Ranking antibody variants against a DUF2188 protein from Dyella

A phenylalanine stands out at this site on the DUF2188 domain-containing protein from Dyella. It sits on a strand beside a helix rich in both acidic and basic residues. The binder was an antibody Fv modelled across these two surfaces.

Target sequence: MVIYSLRQSPDGDWSIRRDSATLFSQLRLGPAIQLARETARDEYNRSGRSTCVEMPGPASTIRLAQYAHPGQVLPIQSAVA

Starting Fv: VH: QVQLQESGPGLVKPSETLSLTCTVSGFPVSGSIWHWVRQAPGKGLEWLGVIDDDGNTNYNTPFTSRLTISVDTSKNQFSLKLSSVTAADTAVYYCARYIVRALDHWGQGTLVTVSS VL: EIVLTQSPDFQSVTPKEKVTITCRASQSVSQILHWYQQKPDQSPKLLIKHANQLASGIPSRFSGSGSGTDFTLTINSLEAEDAATYYCQQGLLYPSTFGQGTKLEIK

Predicted complex (target, then binder):
């Protein structure tokens, strides 16, 4: 799953990372959320890879969006085989 | 390879509805974000509106009461309807695919003339 | 609505010279500024996306720079086939907007 994460700089502006790479920076929060959702959705629609958008919350990471087929996560199989 | 082709009547009478279809090949219409842009003769590009893959639309302010953009997934097409046209709506109309905020594929354009 | 103002409106240029076209936004568009080339009777063609990224199949003589409100398209050694009208476009906020265009002609 590809993770688009919103990060706030010490100066208060926002950036969008795809996994560990910064794609866009110096954004207000509203535009950053919209851009991240559209970018993640576009990657899912073009590649079929599951994507999601996350941001930091007070206690935990908040998932803002997810783009996936039902059942994309394979069950954990027994190691005996 | 993605290809876009506009189609529809080249002549529309004033007060009637302009109706255009963009046929998409090489990519599912349900898998992207689609735009309409027009260009009056001798003038610059004017953004008309967008439909996303959830069916949400956004229209340029002058067109909010007259413009409808829709998708037909069974035909792999998206469409534009502009009601109550005048001579000022005479233009070449382009459909385009939106990828990461840029318009990377354009149709060839179709001229629509509004005349009595 | 974000207004994009291009300069110049028109320029007559000699082949092999360097050409610079500017686009100024009425408010910050971050890096979400694109450049298109349009030849007579043709559709626009994407040249530069996100201020400075060359689109697929575009010659390396084209380059872009800028961020925020001030952006530049540069053609480092003009070719005869570069005679066209050039447009900037912002994609950050709806409604999306285009600059008024810059027409380049060959002397």
């Amino acid at each position: 799953m590809v993770i688009y994460s919103l990060r706030q700089s010490p100066d208060g502006d926002w950036s969008i990372r795809r996994d560990s790479a910064t794609l866009f920076s110096q954004l207000r929060l509203g535009p950053a959320i919209q851009l991240a959702r559209e970018t993640a959705r576009d990657e899912y629609n073009r590649s079929g890879r599951s994507t999601c958008v996350e941001m930091p919350g007070p206690a935990s990471t908040i998932r803002l969006a997810q783009y996936a087929h039902p059942g994309q996560v394979l069950p954990i199989q027994s190691a005996v085989a | 390879q993605v290809q876009l082709q506009e189609s529809g009547p080249g002549l529309v009478k004033p007060s009637e509805t302009l109706s255009l279809t963009c046929t998409v090949s090489g990519f599912p219409v349900s898998g992207s974000i689609w735009h309409w842009v027009r260009q009056a003769p001798g003038k610059g590009l004017e953004w008309l509106g967008v439909i996303d893959d959830d069916g949400n639309t956004n229209y340029n302010t002058p067109f909010t009461s007259r413009l409808t953009i829709s998708v037909d997934t069974s035909k792999n097409q998206f469409s534009l309807k502009l009601s109550s046209v005048t001579a000022a709506d005479t233009a070449v109309y382009y459909c385009a695919r939106y990828i990461v905020r840029a318009l990377d594929h354009w149709g060839q354009g179709t001229l629509v003339t509004v005349s009595s | 609505e974000i207004v994009l103002t291009q300069s110049p409106d028109f320029q007559s240029v000699t082949p092999k010279e360097k050409v610079t076209i500017t686009c100024r936004a009425s408010q910050s568009v971050s890096q979400i500024l694109h450049w298109y080339q349009q030849k007579p009777d043709q559709s626009p063609k994407l040249l530069i996306k996100h201020a400075n990224q060359l689109a697929s199949g575009i010659p390396s003589r084209f380059s872009g720079s800028g961020s925020g409100t001030d952006f530049t398209l540069t053609i480092n050694s003009l070719e005869a086939e570069d005679a066209a009208t050039y447009y900037c476009q912002q994609g950050l906020l709806y409604p999306s907007t285009f600059g008024q265009g810059t027409k380049l002609e060959i002397k």

Structures and effects alike were computed rather than measured, with each comparison resting on how a predicted interface scored. Antibody residues are marked HC or LC for heavy or light chain and are numbered sequentially along each chain. Unmarked residues belong to the target.

At the start, LC Ile32 and LC His50 lay against that phenylalanine, Phe24. Along the helix, HC Asp53 paired with Arg41 and HC Arg101 with Glu38. Each mutant was compared with the parent sequence, meaning the best design up to that point.

HC Arg101Lys together with LC Ser30Thr ranked lower than the parent sequence. HC Arg101, in CDR-H3, had rested on Leu35 as well as pairing with Glu38, and LC Ser30, in CDR-L1, had hydrogen bonded to the Ser25 backbone. Although both mutations were conservative, the mutant could not be placed reliably on the target, and neither could be blamed individually.

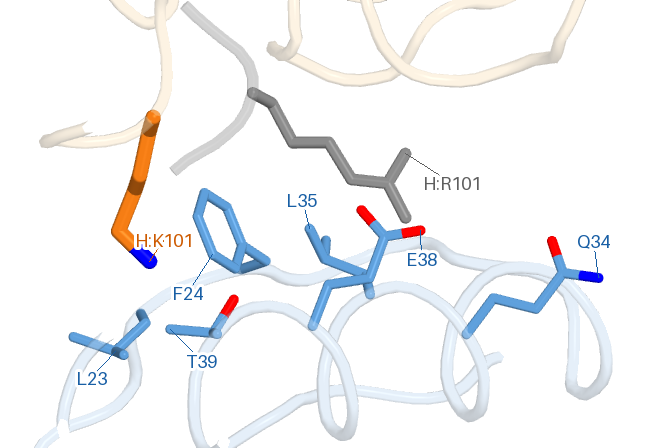
HC Arg101Lys, overlaid on the parent pose near Leu35 and Glu38, with the old side chain in gray, the new one in orange and target residues in blue. In every panel, a dashed line is a polar contact in that particular model; a bond that most other predictions lack is treated as absent in the text.

HC Ile33Asn was predicted to stabilize the complex. The isoleucine in CDR-H1 had only grazed Glu38 and Arg41, whereas asparagine hydrogen bonded to Arg41. A small amide probably suited these charged neighbours better than a hydrocarbon did. This mutant became the parent sequence.

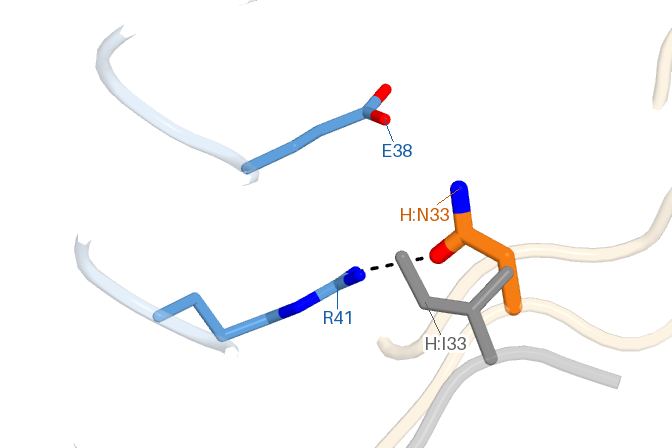
HC Ile33Asn beside target Glu38 and Arg41.

HC Arg101Tyr was far inferior by the score. Tyrosine lacks the positive charge that had complemented Glu38, which may have mattered, but no dependable pose emerged to show what the ring did instead.

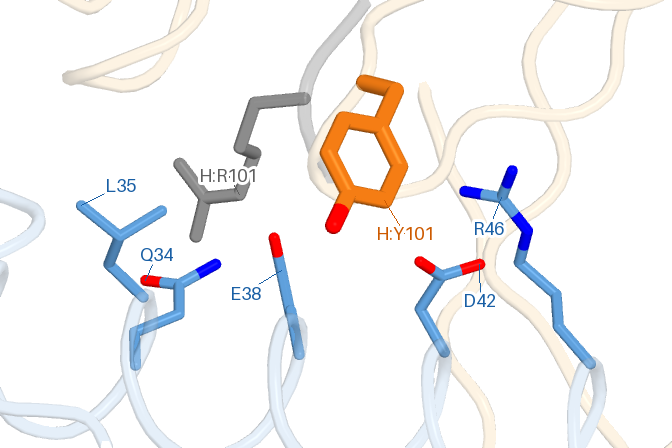
HC Arg101Tyr with target Leu35, Glu38 and Asp42.

Combining HC Asn33Glu with HC Arg101His was expected to hurt. The glutamate formed a salt bridge with Arg41 but sat close to the like charge of Glu38. The histidine gave up the Leu35 and Glu38 contacts and merely brushed Asp42. Either mutation could have outweighed the gains, which included new packing of LC Leu92 against Leu35.

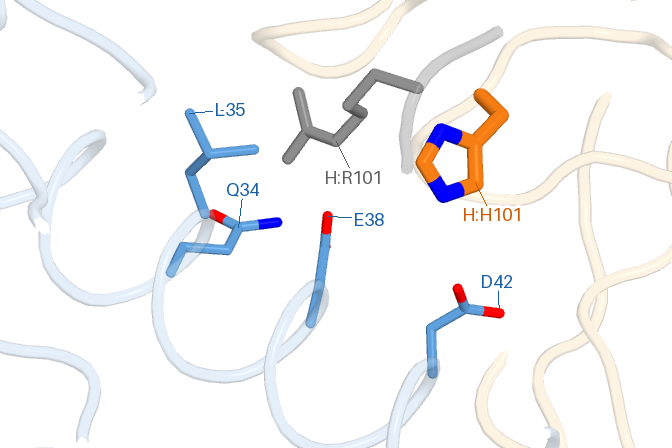
HC Arg101His near target Leu35, Glu38 and Asp42.

LC Ser30Ala ranked much higher and was carried forward. Alanine kept the serine's packing against the loop residue Leu27 but lost its hydrogen bond to the Ser25 backbone, and neighbouring LC Gln31 also lost a hydrogen bond to Ser25. A small nonpolar group may fit better beside leucine than a hydroxyl that must shed water, though the contacts did not explain so large a gain.

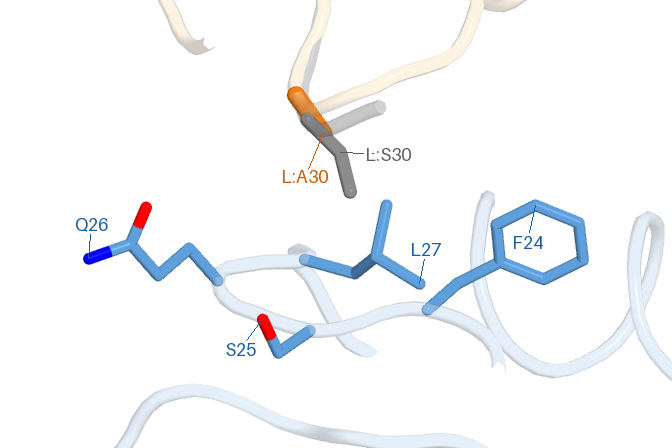
LC Ser30Ala along the target stretch from Phe24 to Leu27.

HC Gly31Arg left the ranking essentially unchanged. This CDR-H1 position retained its backbone hydrogen bond to Asn45, and the arginine added packing and side-chain hydrogen bonding to the same residue. The cost of ordering a long, flexible side chain may have cancelled the benefit. Glycine stayed in the parent sequence.

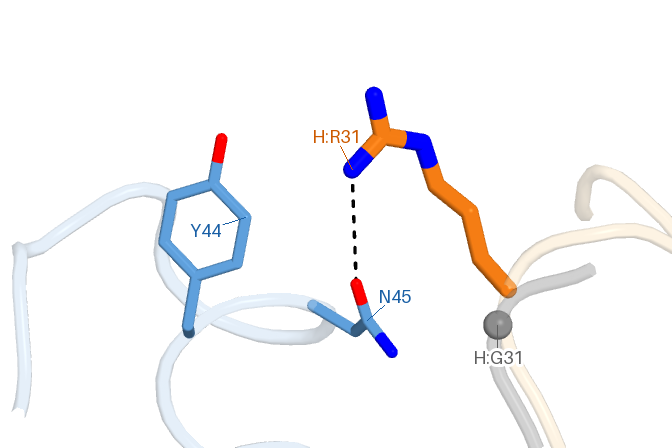
HC Gly31Arg next to target Tyr44 and Asn45.

The pair HC Asp53Gly and LC Gln31Asn was predicted to destabilize the complex severely. In CDR-H2, glycine lost the aspartate's salt bridge and packing with Arg41. In CDR-L1, the glutamine had lain against Phe24 and bonded to the Ser25 backbone, while asparagine bonded to the Leu23 backbone instead. LC Leu92 also came away from Leu27. With both chains disturbed, this mutant alone could not divide the blame.

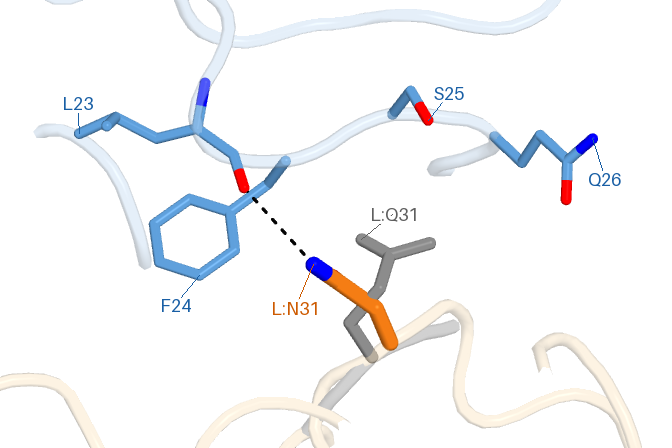
LC Gln31Asn with target Leu23, Phe24 and Ser25.

LC Leu92Asn, in CDR-L3, ranked far lower. Leucine had nestled against Leu27 and Pro31, which asparagine hardly reached. Elsewhere, LC Ile32 lost its packing with Leu35, and HC Arg101 lost packing with Glu38 while gaining a hydrogen bond to Gln34. A polar amide was probably a poor match for this nonpolar patch, and the disruption appeared to spread.

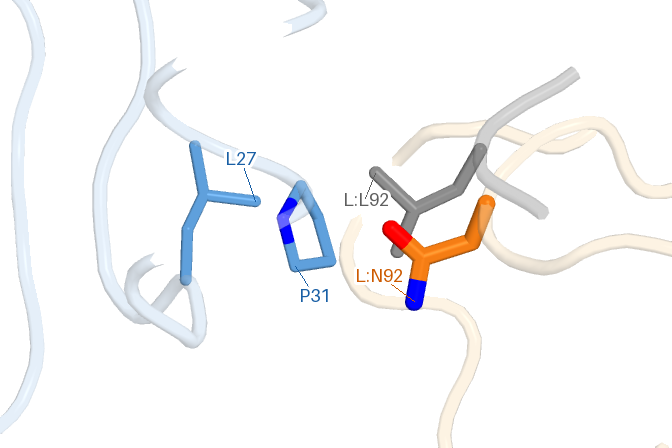
LC Leu92Asn beside target Leu27 and Pro31.

LC Gln31Asn on its own was inferior by the score. Shorter by a methylene, the side chain lost the hydrogen bond to the Ser25 backbone and only skimmed Leu23 and Phe24, so reach seemed to matter. The penalty was smaller than when HC Asp53Gly accompanied it in the same parent sequence, suggesting that removing the aspartate had carried its own cost.

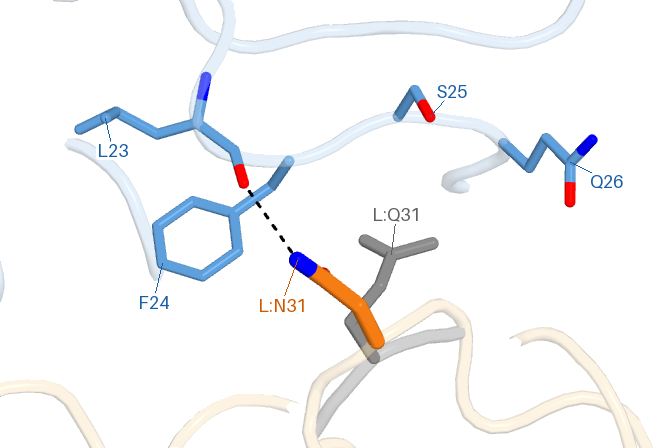
LC Gln31Asn along target residues Leu23 to Gln26.

HC Phe27Tyr plus HC Ile99Tyr was expected to help, and both entered the parent sequence. In CDR-H1, HC Tyr27 settled against Asn45, which phenylalanine had scarcely met. In CDR-H3, HC Tyr99 turned glancing contact with Asp42 and Arg46 into real packing. HC Gly31 also gained a backbone hydrogen bond to Arg41, and HC Asp53 a salt bridge with Arg37. Tyrosine's broad ring and polar tip plausibly suited this polar end of the helix, but neither mutation was tested separately.

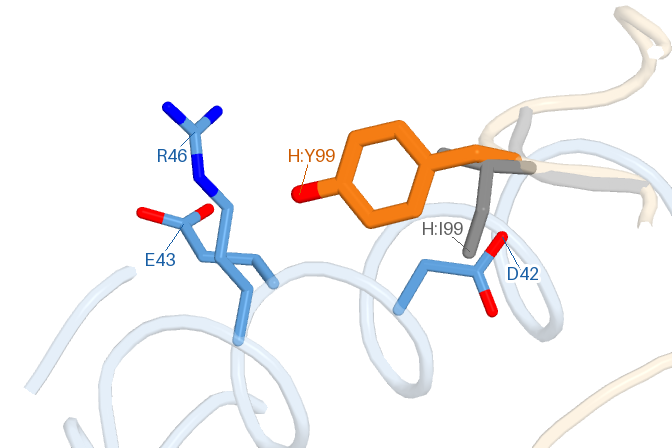
HC Ile99Tyr with target Asp42, Glu43 and Arg46.

HC Asn33Glu alone was predicted to be strongly destabilizing. By now the asparagine hydrogen bonded to both Glu38 and Arg41, as an amide can by donating and accepting at once. Glutamate packed and paired with Arg41 but again brought negative charge close to Glu38. The newly gained HC Gly31 and HC Asp53 interactions disappeared, as did LC Leu92 packing with Pro31. Repulsion likely outweighed the salt bridge.

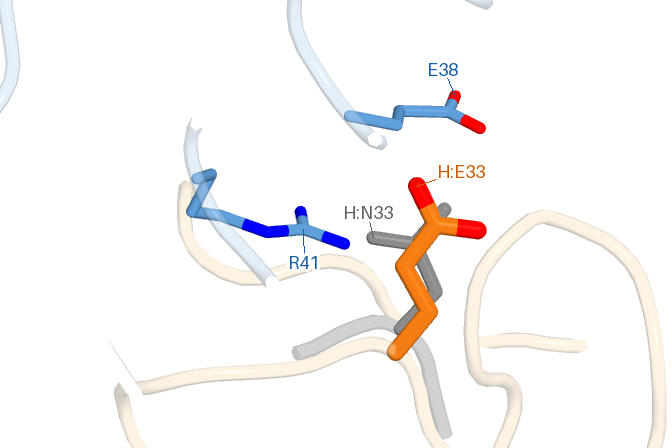
HC Asn33Glu near target Glu38 and Arg41.

HC Gly31Arg, repeated in the tyrosine-bearing parent sequence, ranked lower. Arginine leaned on Asn45 and kept the backbone bond to it, but the backbone bond to Arg41 was lost. So were the contacts of HC Tyr27 with Asn45 and HC Asp53 with Arg37. All of these had arrived with the tyrosines, which may explain why the same mutation had been neutral before.

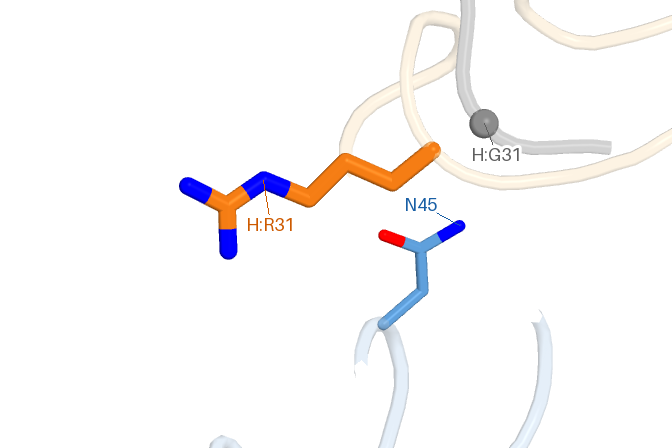
HC Gly31Arg beside target Asn45.

HC Arg101Gly was expected to hurt badly. The Glu38 salt bridge vanished and only a faint touch on Leu35 remained. HC Tyr98 picked up contacts with Glu38, and HC Tyr99 bonded to Arg46, but HC Asp53 parted from Arg37, HC Val100 from Phe24 and LC Ala30 from Leu27. Arginine apparently anchored the loop through its length and flat, charged tip, a reading consistent with every replacement tried there.

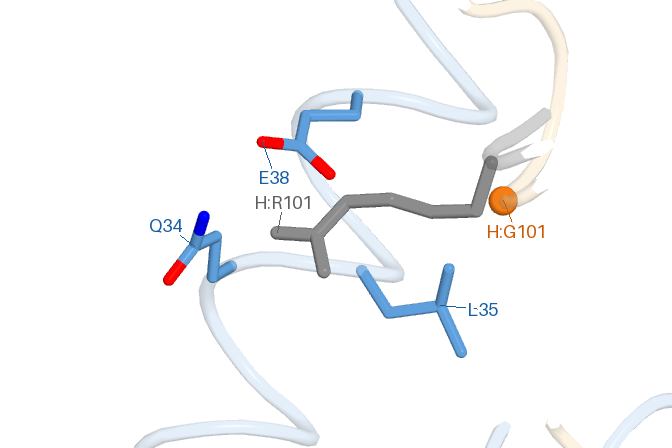
HC Arg101Gly with target Gln34, Leu35 and Glu38.

With HC Asp53Tyr, the design was inferior by the score. The ring lay against Arg41 and Asp42 and hydrogen bonded to Asp42 and the Glu38 backbone, while HC Asp54 took over pairing with Arg41. This apparently did not repay the loss of the original salt bridges to Arg37 and Arg41. HC Gly31 and HC Asn33 also lost their bonds to Arg41, and LC Leu93 its packing with Pro31.

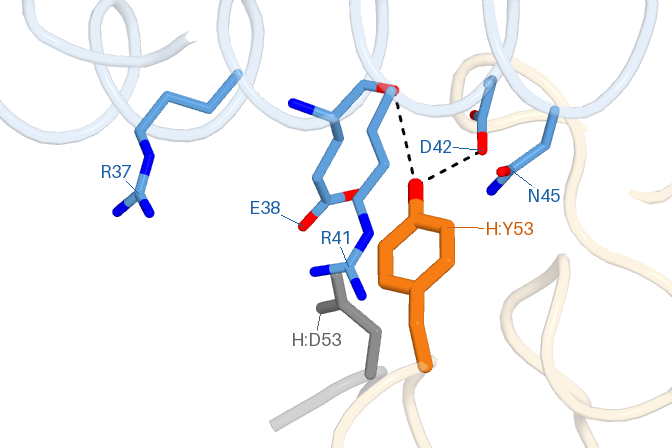
HC Asp53Tyr near target Arg37, Glu38, Arg41 and Asp42.

HC Asn33Trp ranked far below the parent sequence. It removed the amide that had linked Glu38 and Arg41, and the indole may have been too bulky for the space. That remained a guess, since the mutant's position on the target was uncertain.

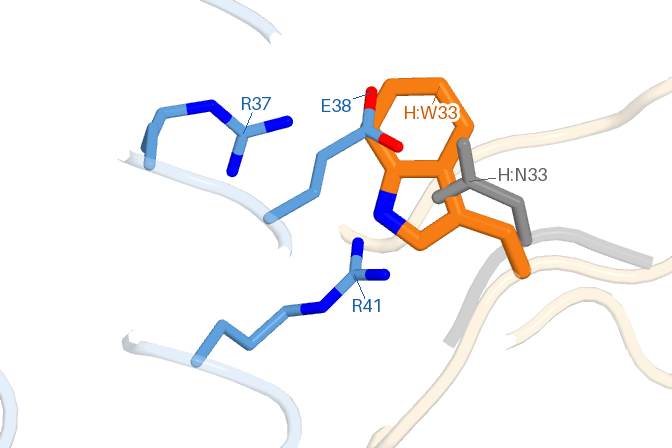
HC Asn33Trp, overlaid on the parent pose, with target Arg37, Glu38 and Arg41.

For LC Ile32Tyr, the prediction was a large destabilization. The isoleucine in CDR-L1 had fitted against Phe24 and Leu35, spanning strand and helix. A larger ring bearing a hydroxyl may not have been accommodated there, although no trustworthy pose was available to confirm it.

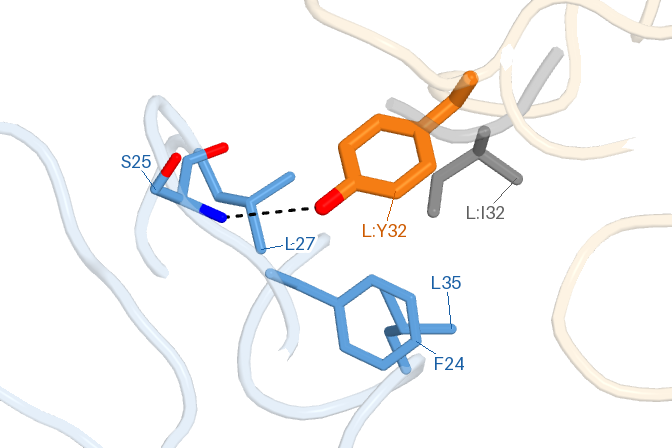
LC Ile32Tyr among target Phe24, Leu27 and Leu35.

The best design overall carried HC Phe27Tyr, HC Ile33Asn, HC Ile99Tyr and LC Ser30Ala. It ranked far higher than the start, and its interface was predicted with confidence.

Final Fv: VH: QVQLQESGPGLVKPSETLSLTCTVSGYPVSGSNWHWVRQAPGKGLEWLGVIDDDGNTNYNTPFTSRLTISVDTSKNQFSLKLSSVTAADTAVYYCARYYVRALDHWGQGTLVTVSS VL: EIVLTQSPDFQSVTPKEKVTITCRASQSVAQILHWYQQKPDQSPKLLIKHANQLASGIPSRFSGSGSGTDFTLTINSLEAEDAATYYCQQGLLYPSTFGQGTKLEIK

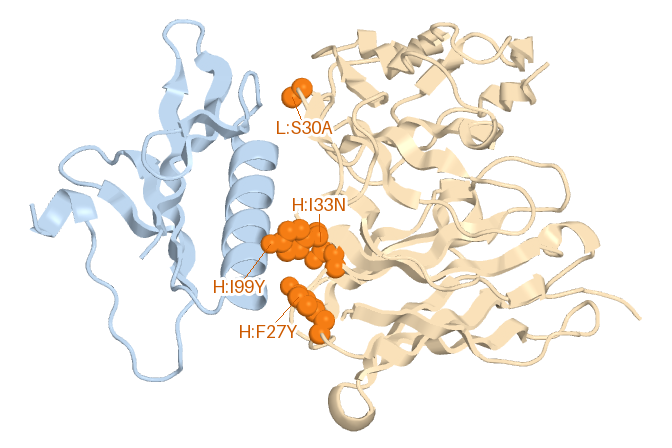
The whole final complex, with the target in pale blue, the antibody in pale orange and the side chains that differ from the start as orange spheres.

Along the target helix, the predictions favored matched charges with a neutral amide between them: HC Arg101 against Glu38 and Leu35, HC Asp53 against Arg37 and Arg41, and HC Asn33 linking Glu38 to Arg41. They also favored glycine at HC 31, whose backbone met Arg41 and Asn45, and tyrosines at HC 27 and HC 99, judged as a pair, covering Asp42, Asn45 and Arg46.

Around Phe24, Leu27, Pro31 and Leu35, they favored aliphatic side chains, namely LC Ala30, LC Ile32 and LC Leu92, with LC Gln31 long enough to reach the Ser25 backbone. HC Val100, LC His50 and LC Leu93 also lined this surface but were never varied.

The predictions argued against replacing HC Arg101 or HC Asp53, putting an acid or a bulky ring at HC 33, shortening LC Gln31, placing tyrosine at LC 32 or making LC 92 polar. New contacts were a poor trade when they displaced the network around Glu38 and Arg41.